User: The target is an Actinomycetes iron-binding zinc finger CDGSH type domain-containing protein: MSEQPEAAVVIKVVDNGPYQVKGPVRVVDHDNNAFDLGPGRTQLLCRCGRSARKPFCDGSHTRTGFAATDRATKPDSDDSAT

The starting binder is an antibody Fv: VH: QVQLQESGPGLVKPSETLSLTCTVSGGSISGDFVDWGWIRQPPGKGLEWIGSIEDEEFTDYNPSLKSRVTISVDTSKNQFSLKMNSMTAADTAVYYCAREAIPFGQSPDGSHFELFDYWGQGTLVTVSS VL: QSALTQPPSVSGAPGQRVAISCTGSSAFGEYGFSVHWYQQLPRTAPKLLIYGNSDRPSGVPDRFSGSQSGTSASLVITGLQPEDEADYFCQSYDGTLYTEVFGTGTKVTVL

In silico complex, binder last:
């Protein structure tokens, strides 16, 4: 019998792009002071490291050609043959 | 160019369930930074957001309707759907499907927001005994 | 019970300027107030006209402009044309109620 509740917050790691956050969230700095969130249902957090508005995405990932296609289903980490 | 088309019955009896489908063409329903929404408009009245779906992982609903609405997506058919239970005469409206886009890099303060950039033509649903 | 209030109607002669207000409750200001505008010609679907308070999509004439201050926004039409006769709706997100909210709508009549 399934007993697992749905996640209240979903973070999607978008290919070549930001972390997309949906659901009720607080974003805090190192000292636990909260950032003001943007005016919408979705928050976009910088992944590329180039945003002028960190921690939020400003579209720099597109302008700089950021590339990352991370997947949760990782390759086998056994010794690999070449 | 993305195009949306509603389909489903135009007449529903009171207390029954409305079922509508939106077919997306000219683009994939699985695109990044887009959600797919349902909006309704009673005749001669304003617009009311019903809910939006990104994919199987996340669906948002208008809290006033949440208890009787289900939105789903079928990526193999490039379609998304609306089910609304317990229909009453107050639910008579034109029902629109729409693409809800998140424009990148548009906000000066780095914020992002959702807007409805492509709409279906709408389908009138009448609730009548 | 829209939380975005617009005047029910405005009118002007061809070539004149009209303005449509969109006033939200203080709850909108808690998450920043960002307003989008839609034009609905008779018996057609709404069409995006202005987004992010002031930006125009491709194909929207520059006689349409938008602005925002506090929890109030304005759509201005200059050089009013007969084809501008339509209903206009503002829209914003209410982060307190977690809902997308459309304004009450304004009918623009060209005299």
């Amino acid at each position: 019998m399934s007993e697992q509740p749905e996640a209240a917050v979903v973070i999607k790691v978008v290919d070549n792009g930001p972390y997309q956050v949906k659901g009720p969230v607080r974003v805090v700095d190192h000292d636990n002071n909260a950032f003001d969130l943007g005016p919408g249902r979705t928050q976009l957090l910088c992944r590329c490291g180039r945003s002028a508005r960190k921690p939020f995405c400003d579209g720099s990932h597109t302008r700089t050609g950021f590339a990352a296609t991370d997947r949760a289903t990782k390759p086998d980490s056994d010794d690999s043959a070449t | 160019q993305v195009q949306l088309q509603e389909s489903g019955p135009g007449l529903v009896k009171p207390s029954e369930t409305l079922s509508l489908t939106c077919t997306v063409s000219g683009g994939s329903i699985s695109g990044d930074f887009v959600d797919w929404g349902w909006i309704r408009q009673p005749p001669g009245k304003g617009l009311e957001w019903i809910g939006s779906i990104e994919d199987e992982e996340f669906t948002d609903y208008n809290p006033s309707l949440k208890s009787r609405v289900t939105i789903s997506v079928d990526t193999s058919k490039n379609q998304f759907s609306l089910k609304m239970n317990s229909m009453t005469a107050a639910d008579t409206a034109v029902y629109y499907c729409a693409r809800e886009a998140i424009p990148f890099g548009q906000s000066p303060d780095g914020s992002h927001f959702e807007l409805f950039d492509y709409w279906g033509q709408g389908t009138l649903v009448t609730v009548s005994s | 019970q829209s939380a975005l209030t617009q005047p029910p109607s405005v009118s002007g002669a061809p070539g004149q300027r009209v303005a449509i207000s969109c006033t939200g409750s203080s709850a909108f200001g808690e998450y920043g107030f960002s307003v989008h505008w839609y034009q609905q010609l008779p018996r057609t679907a709404p069409k995006l006209l202005i987004y992010g308070n002031s930006d125009r999509p491709s194909g929207v004439p520059d006689r349409f402009s938008g602005s925002q201050s506090g929890t109030s926004a304005s759509l201005v039409i200059t050089g009013l044309q007969p084809e501008d006769e339509a209903d206009y709706f503002c829209q914003s997100y209410d982060g307190t109620l977690y809902t997308e909210v459309f304004g009450t709508g304004t009918k623009v009549t060209v005299l």

Where does it sit?

Reply: Across target strands carrying K12, K22 and L44, and loops including D36 to R41 and R53 to G59. Numbering is sequential along each chain. All structures and outcomes here come from computational prediction, not measurement.

User: Heavy E114 hydrogen-bonds to target R41 and T42, while light Y31 grazes L37 to P39. Tighter or looser after heavy E114W with light Y31K?

Reply: Looser, as predicted. The pose shifts, and although K31 hydrogen-bonds to target A34 and D36, W114 merely rests against T42. Losing glutamate's hydrogen bonds may matter, but the mutations are not separated.

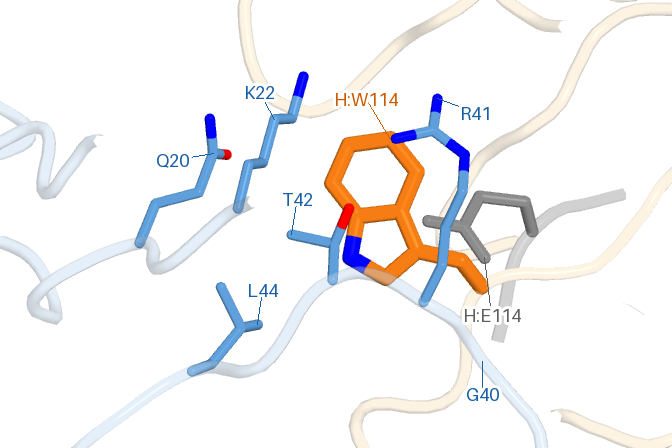
Heavy E114W near target R41 and T42, with the old side chain gray, the new orange and target residues blue. Each close-up shows one of several predicted models, with close polar atoms joined by dashes; only those that persist from model to model count as bonds in the text.

User: Heavy D35 forms salt bridges with target K22 and R41, and light S34 touches P39. How would you classify heavy D35P with light S34T?

Reply: Affinity-reducing in the model. No reliable pose emerges, so contacts cannot explain it. Proline removes a charge and constrains the backbone, either of which could contribute.

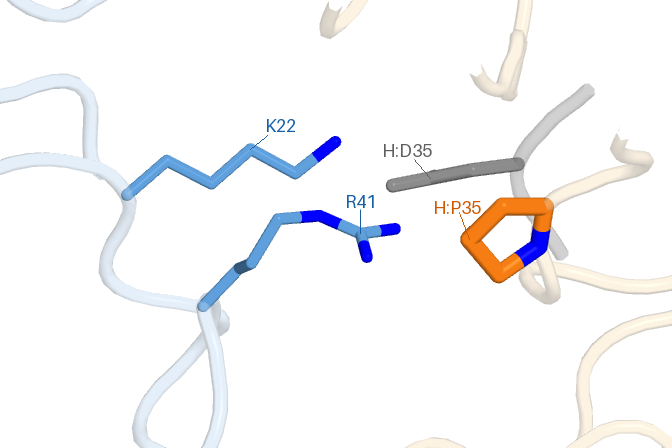
Heavy D35P with target K22 and R41.

User: Light Y93 lies against target G40 and R41. Is light Y93F a stronger binder, weaker, or unchanged?

Reply: Stronger, by prediction, and it becomes the current lead. F93 keeps that packing, while light E30, Y31 and Y98 gain hydrogen bonds to the target backbone. Dropping the hydroxyl may let the light chain settle better.

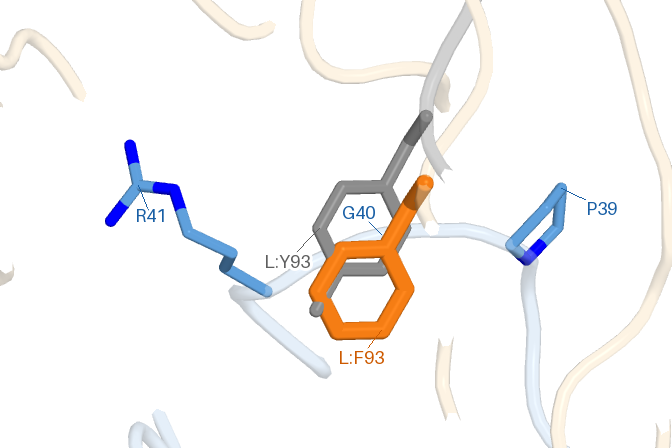
Light Y93F beside target P39, G40 and R41.

User: Heavy F33 packs against target V14, P18 and L44; heavy E54 pairs with K12 and K22 and hydrogen-bonds to Q20. Gain or loss from heavy F33Y with E54D?

Reply: No real predicted change, so the current lead stays. Y33 loses V14, and the shorter D54 keeps only K22. Heavy D32 picks up target K12, perhaps compensating.

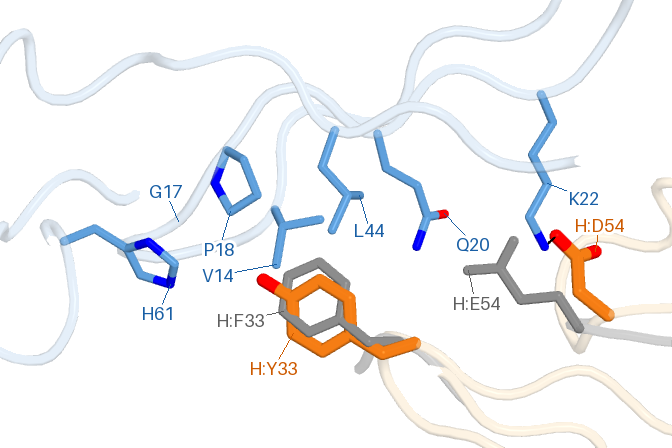
Heavy F33Y and E54D near target V14, P18, K22 and L44.

User: Heavy D35 bridges target K22 and R41. How would heavy D35G alone compare with the current lead?

Reply: Lower predicted affinity. Glycine makes no lasting contact, and heavy E114 also loses its salt bridge to R41. Like the proline variant, this suggests that an acid belongs between these positive side chains.

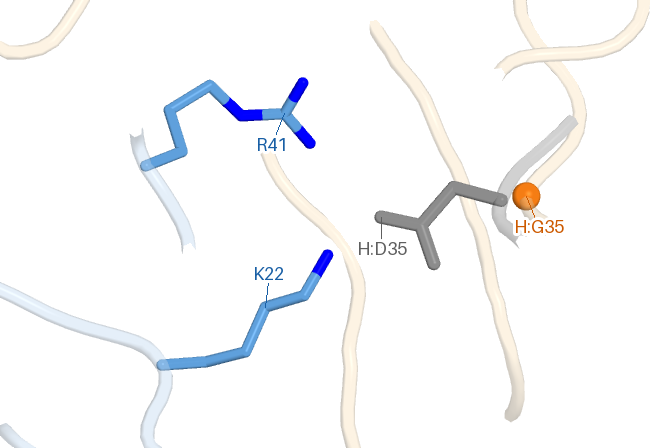
Heavy D35G with target K22 and R41.

User: Heavy F58 rests on target V10 and K22, and heavy S111 brushes R53. Tighter or looser after heavy F58Y with S111T?

Reply: Tighter in the model, and both carry forward. Y58 keeps the packing and adds a hydrogen bond to the target's G23 backbone, while T111 still only brushes R53. The tyrosine hydroxyl is a plausible cause, though it is not tested alone.

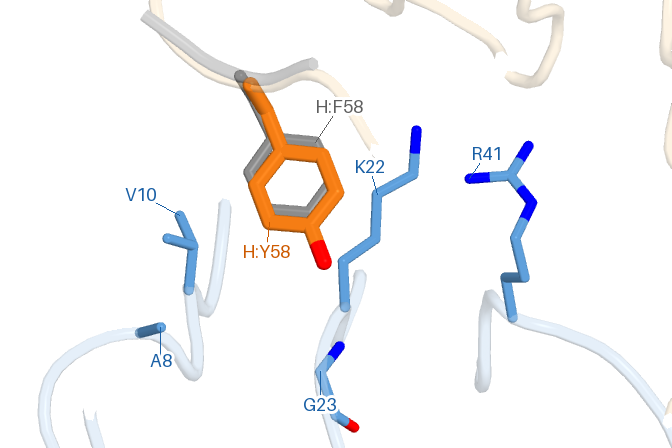
Heavy F58Y near target V10, K22 and G23.

User: Heavy D60 packs against target R41 and forms a salt bridge with it. How does heavy D60I classify?

Reply: Affinity-reducing, by prediction. Isoleucine touches R41 but cannot pair with its charge, and heavy W49 and E114 lose interactions with it too. The aspartate may hold the arginine in place for its neighbors.

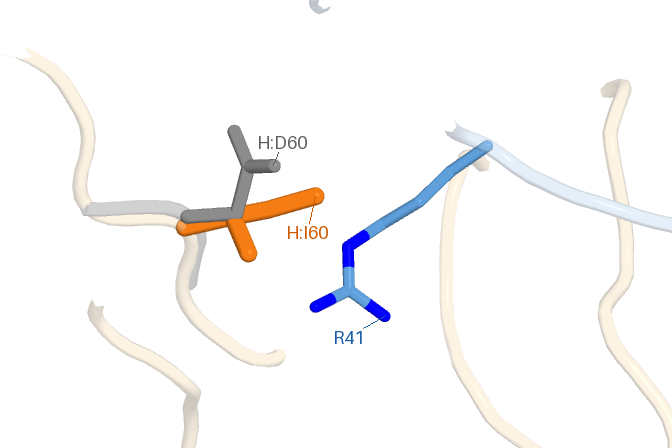
Heavy D60I beside target R41.

User: Heavy F104 covers target L44, C57, G59 and H61; light E30 has no stable contact. Which bin for heavy F104L with light E30Y: stronger, weaker or unchanged?

Reply: No predicted change, so neither is kept. L104 only skims L44 and H61, and Y30 skims target R26. A new hydrogen bond from heavy T111 to R53 might offset the lost packing.

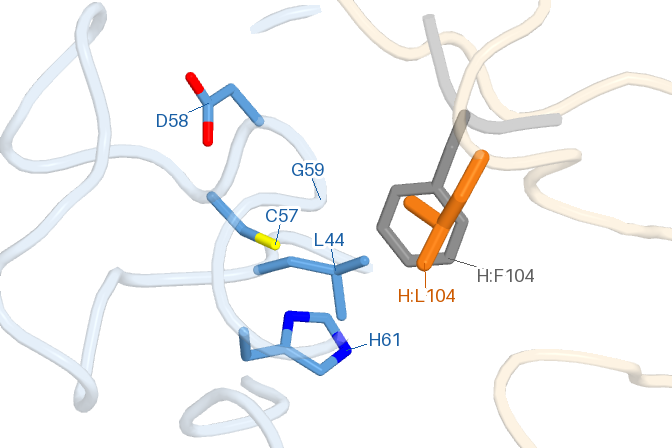
Heavy F104L near target L44, C57 and H61.

User: Heavy E114 has a salt bridge to target R41 and hydrogen bonds to R41 and T42. Say we introduce heavy E114P: gain or loss?

Reply: A predicted loss. Proline hardly reaches G40 to T42. Like tryptophan, it lacks the carboxylate that seems to suit this arginine and the adjoining polar groups.

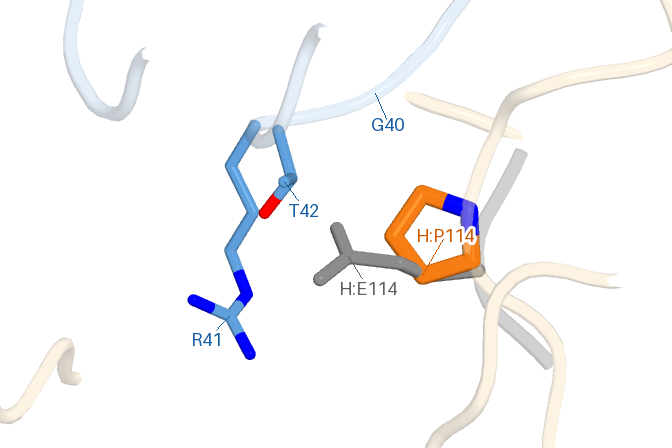
Heavy E114P beside target G40, R41 and T42.

User: Imagine heavy D60L, replacing the aspartate paired with target R41. How does affinity compare?

Reply: It is expected to be lower. Leucine touches R41, but the salt bridges from heavy positions 60 and 114 disappear. With isoleucine behaving similarly, missing charge is a likelier cause than shape.

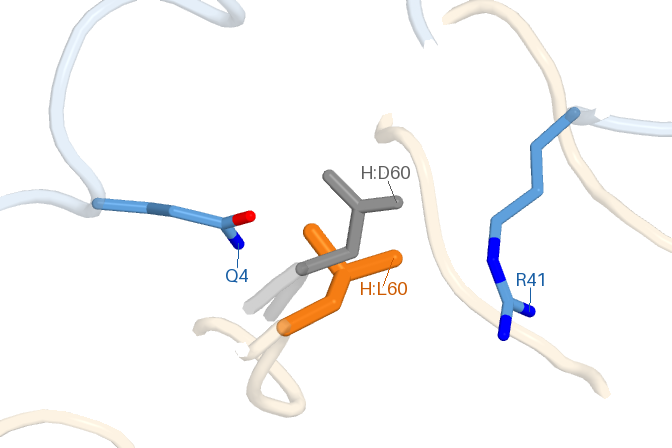
Heavy D60L with target R41.

User: Light Y31 grazes target L37 to P39. Tighter or looser after light Y31I?

Reply: Neither, really, in the model, and it is not kept. I31 packs against target D36 while light F93 loses P39, possibly an even trade.

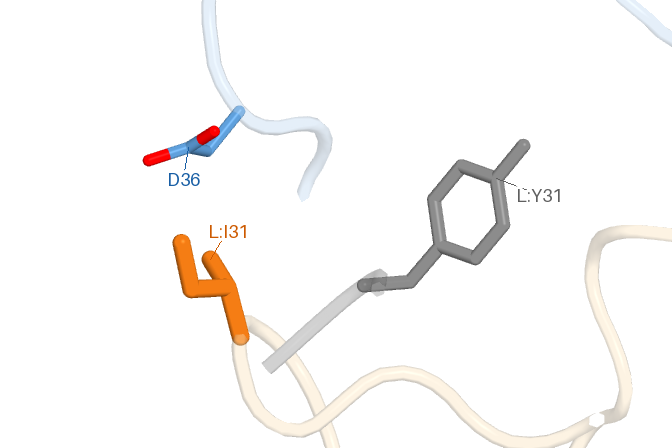
Light Y31I near target D36, with the old binder overlaid on the new pose.

User: Heavy G110 makes a backbone hydrogen bond to target R53, and light Y31 again grazes L37 to P39. How do you classify heavy G110Y with light Y31K?

Reply: Affinity-enhancing, as computed, giving a new current lead. Y110 lies along target D36 to P39 and hydrogen-bonds to D36. K31 also contacts D36, and the backbones of heavy S107 and P108 take over R53. Covering more of the D36 loop probably helps, but neither mutation is isolated, and Y31K also appears in the earlier, weaker E114W variant.

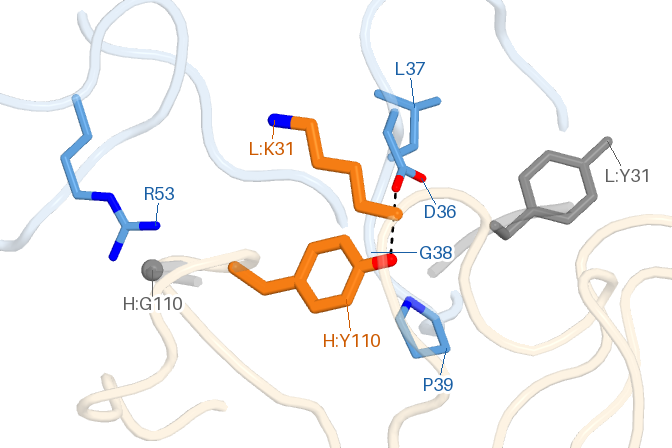
Heavy G110Y and light Y31K near target D36 to P39 and R53.

User: Heavy S52 scarcely touches target R41; heavy H112 packs against Q43 and L44 and hydrogen-bonds to the L44 backbone. Stronger, weaker or unchanged for heavy S52Y with H112M?

Reply: A much weaker binder, by prediction. M112 makes no persistent contact, and Y52 presses on R41 while heavy W49 and D60 lose their packing there. Crowding at R41, the lost histidine bond, or both could be responsible.

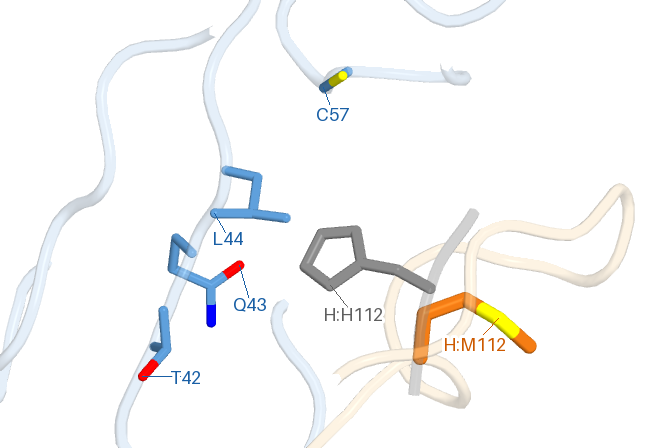
Heavy H112M near target Q43 and L44.

User: Light F28 skims target P39, and light F93 packs along P39 to R41. Gain or loss with light F28V and F93I?

Reply: A large predicted loss. V28 is out of steady contact. I93 touches the same residues, yet heavy D35 loses its salt bridge to R41. Flat rings may support this region better than branched side chains, though the contacts do not fully explain the drop.

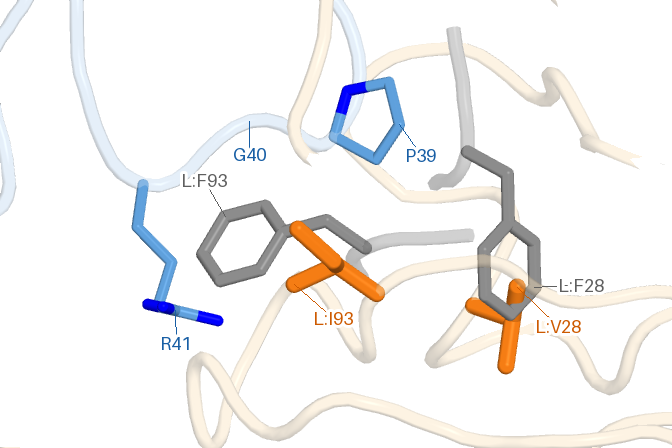
Light F93I and F28V near target P39, G40 and R41.

User: Heavy P108 hydrogen-bonds to target R53 through its backbone. How would heavy P108A compare?

Reply: Comparable predicted affinity, so proline stays. Alanine keeps the bond, presumably because it needs no particular side chain.

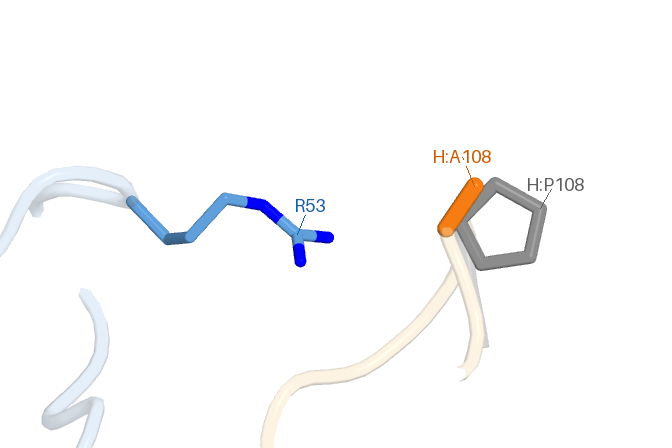
Heavy P108A beside target R53.

User: Heavy F104 covers target L44 and C57 to G59, and light S92 brushes P39. Tighter or looser after heavy F104Y with light S92I?

Reply: Looser, the model predicts. Y104 keeps only L44, I92 has no stable contact, and heavy-chain hydrogen bonds to target R53 and D36 are lost. The added hydroxyl may fit poorly, but I92 could equally be responsible.

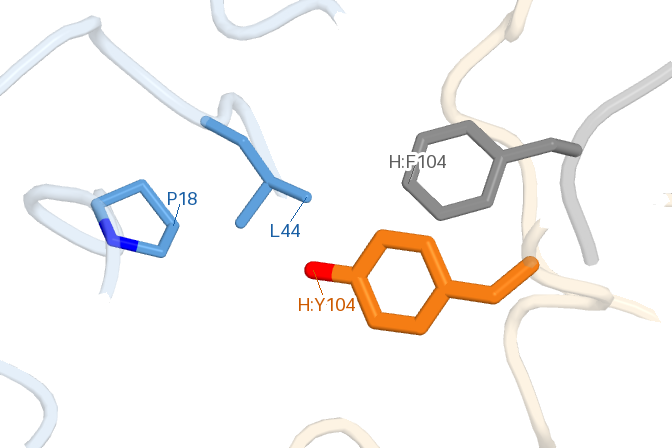
Heavy F104Y near target P18 and L44, with the old binder overlaid on the new pose.

User: Which design is best overall?

Reply: The one carrying heavy F58Y, G110Y and S111T with light Y31K and Y93F. It has a confidently modelled interface and is predicted to bind far better than the start: VH: QVQLQESGPGLVKPSETLSLTCTVSGGSISGDFVDWGWIRQPPGKGLEWIGSIEDEEYTDYNPSLKSRVTISVDTSKNQFSLKMNSMTAADTAVYYCAREAIPFGQSPDYTHFELFDYWGQGTLVTVSS VL: QSALTQPPSVSGAPGQRVAISCTGSSAFGEKGFSVHWYQQLPRTAPKLLIYGNSDRPSGVPDRFSGSQSGTSASLVITGLQPEDEADYFCQSFDGTLYTEVFGTGTKVTVL

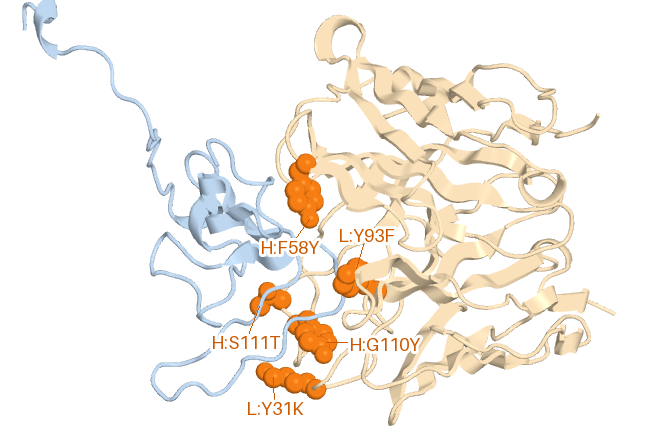
The final complex, with the target pale blue, the binder pale orange and changed side chains as orange spheres.

User: What does this target want from a binder?

Reply: The predictions favor acids around target R41 and K22, especially heavy D35, D60 and E114, with phenylalanine at light 93 against P39 to R41. With less certainty, because the mutations come in pairs, they favor tyrosine at heavy 58 reaching the G23 backbone, tyrosine at heavy 110 and lysine at light 31 beside D36, and keeping heavy H112 and F104 against L44. Heavy 108 tolerates alanine, and light 31 isoleucine.

They disfavor replacing those key acids with uncharged residues, even ones that still touch R41. More tentatively, they argue against bulk at heavy 52 and against trading the rings at light 28 and 93 for branched side chains.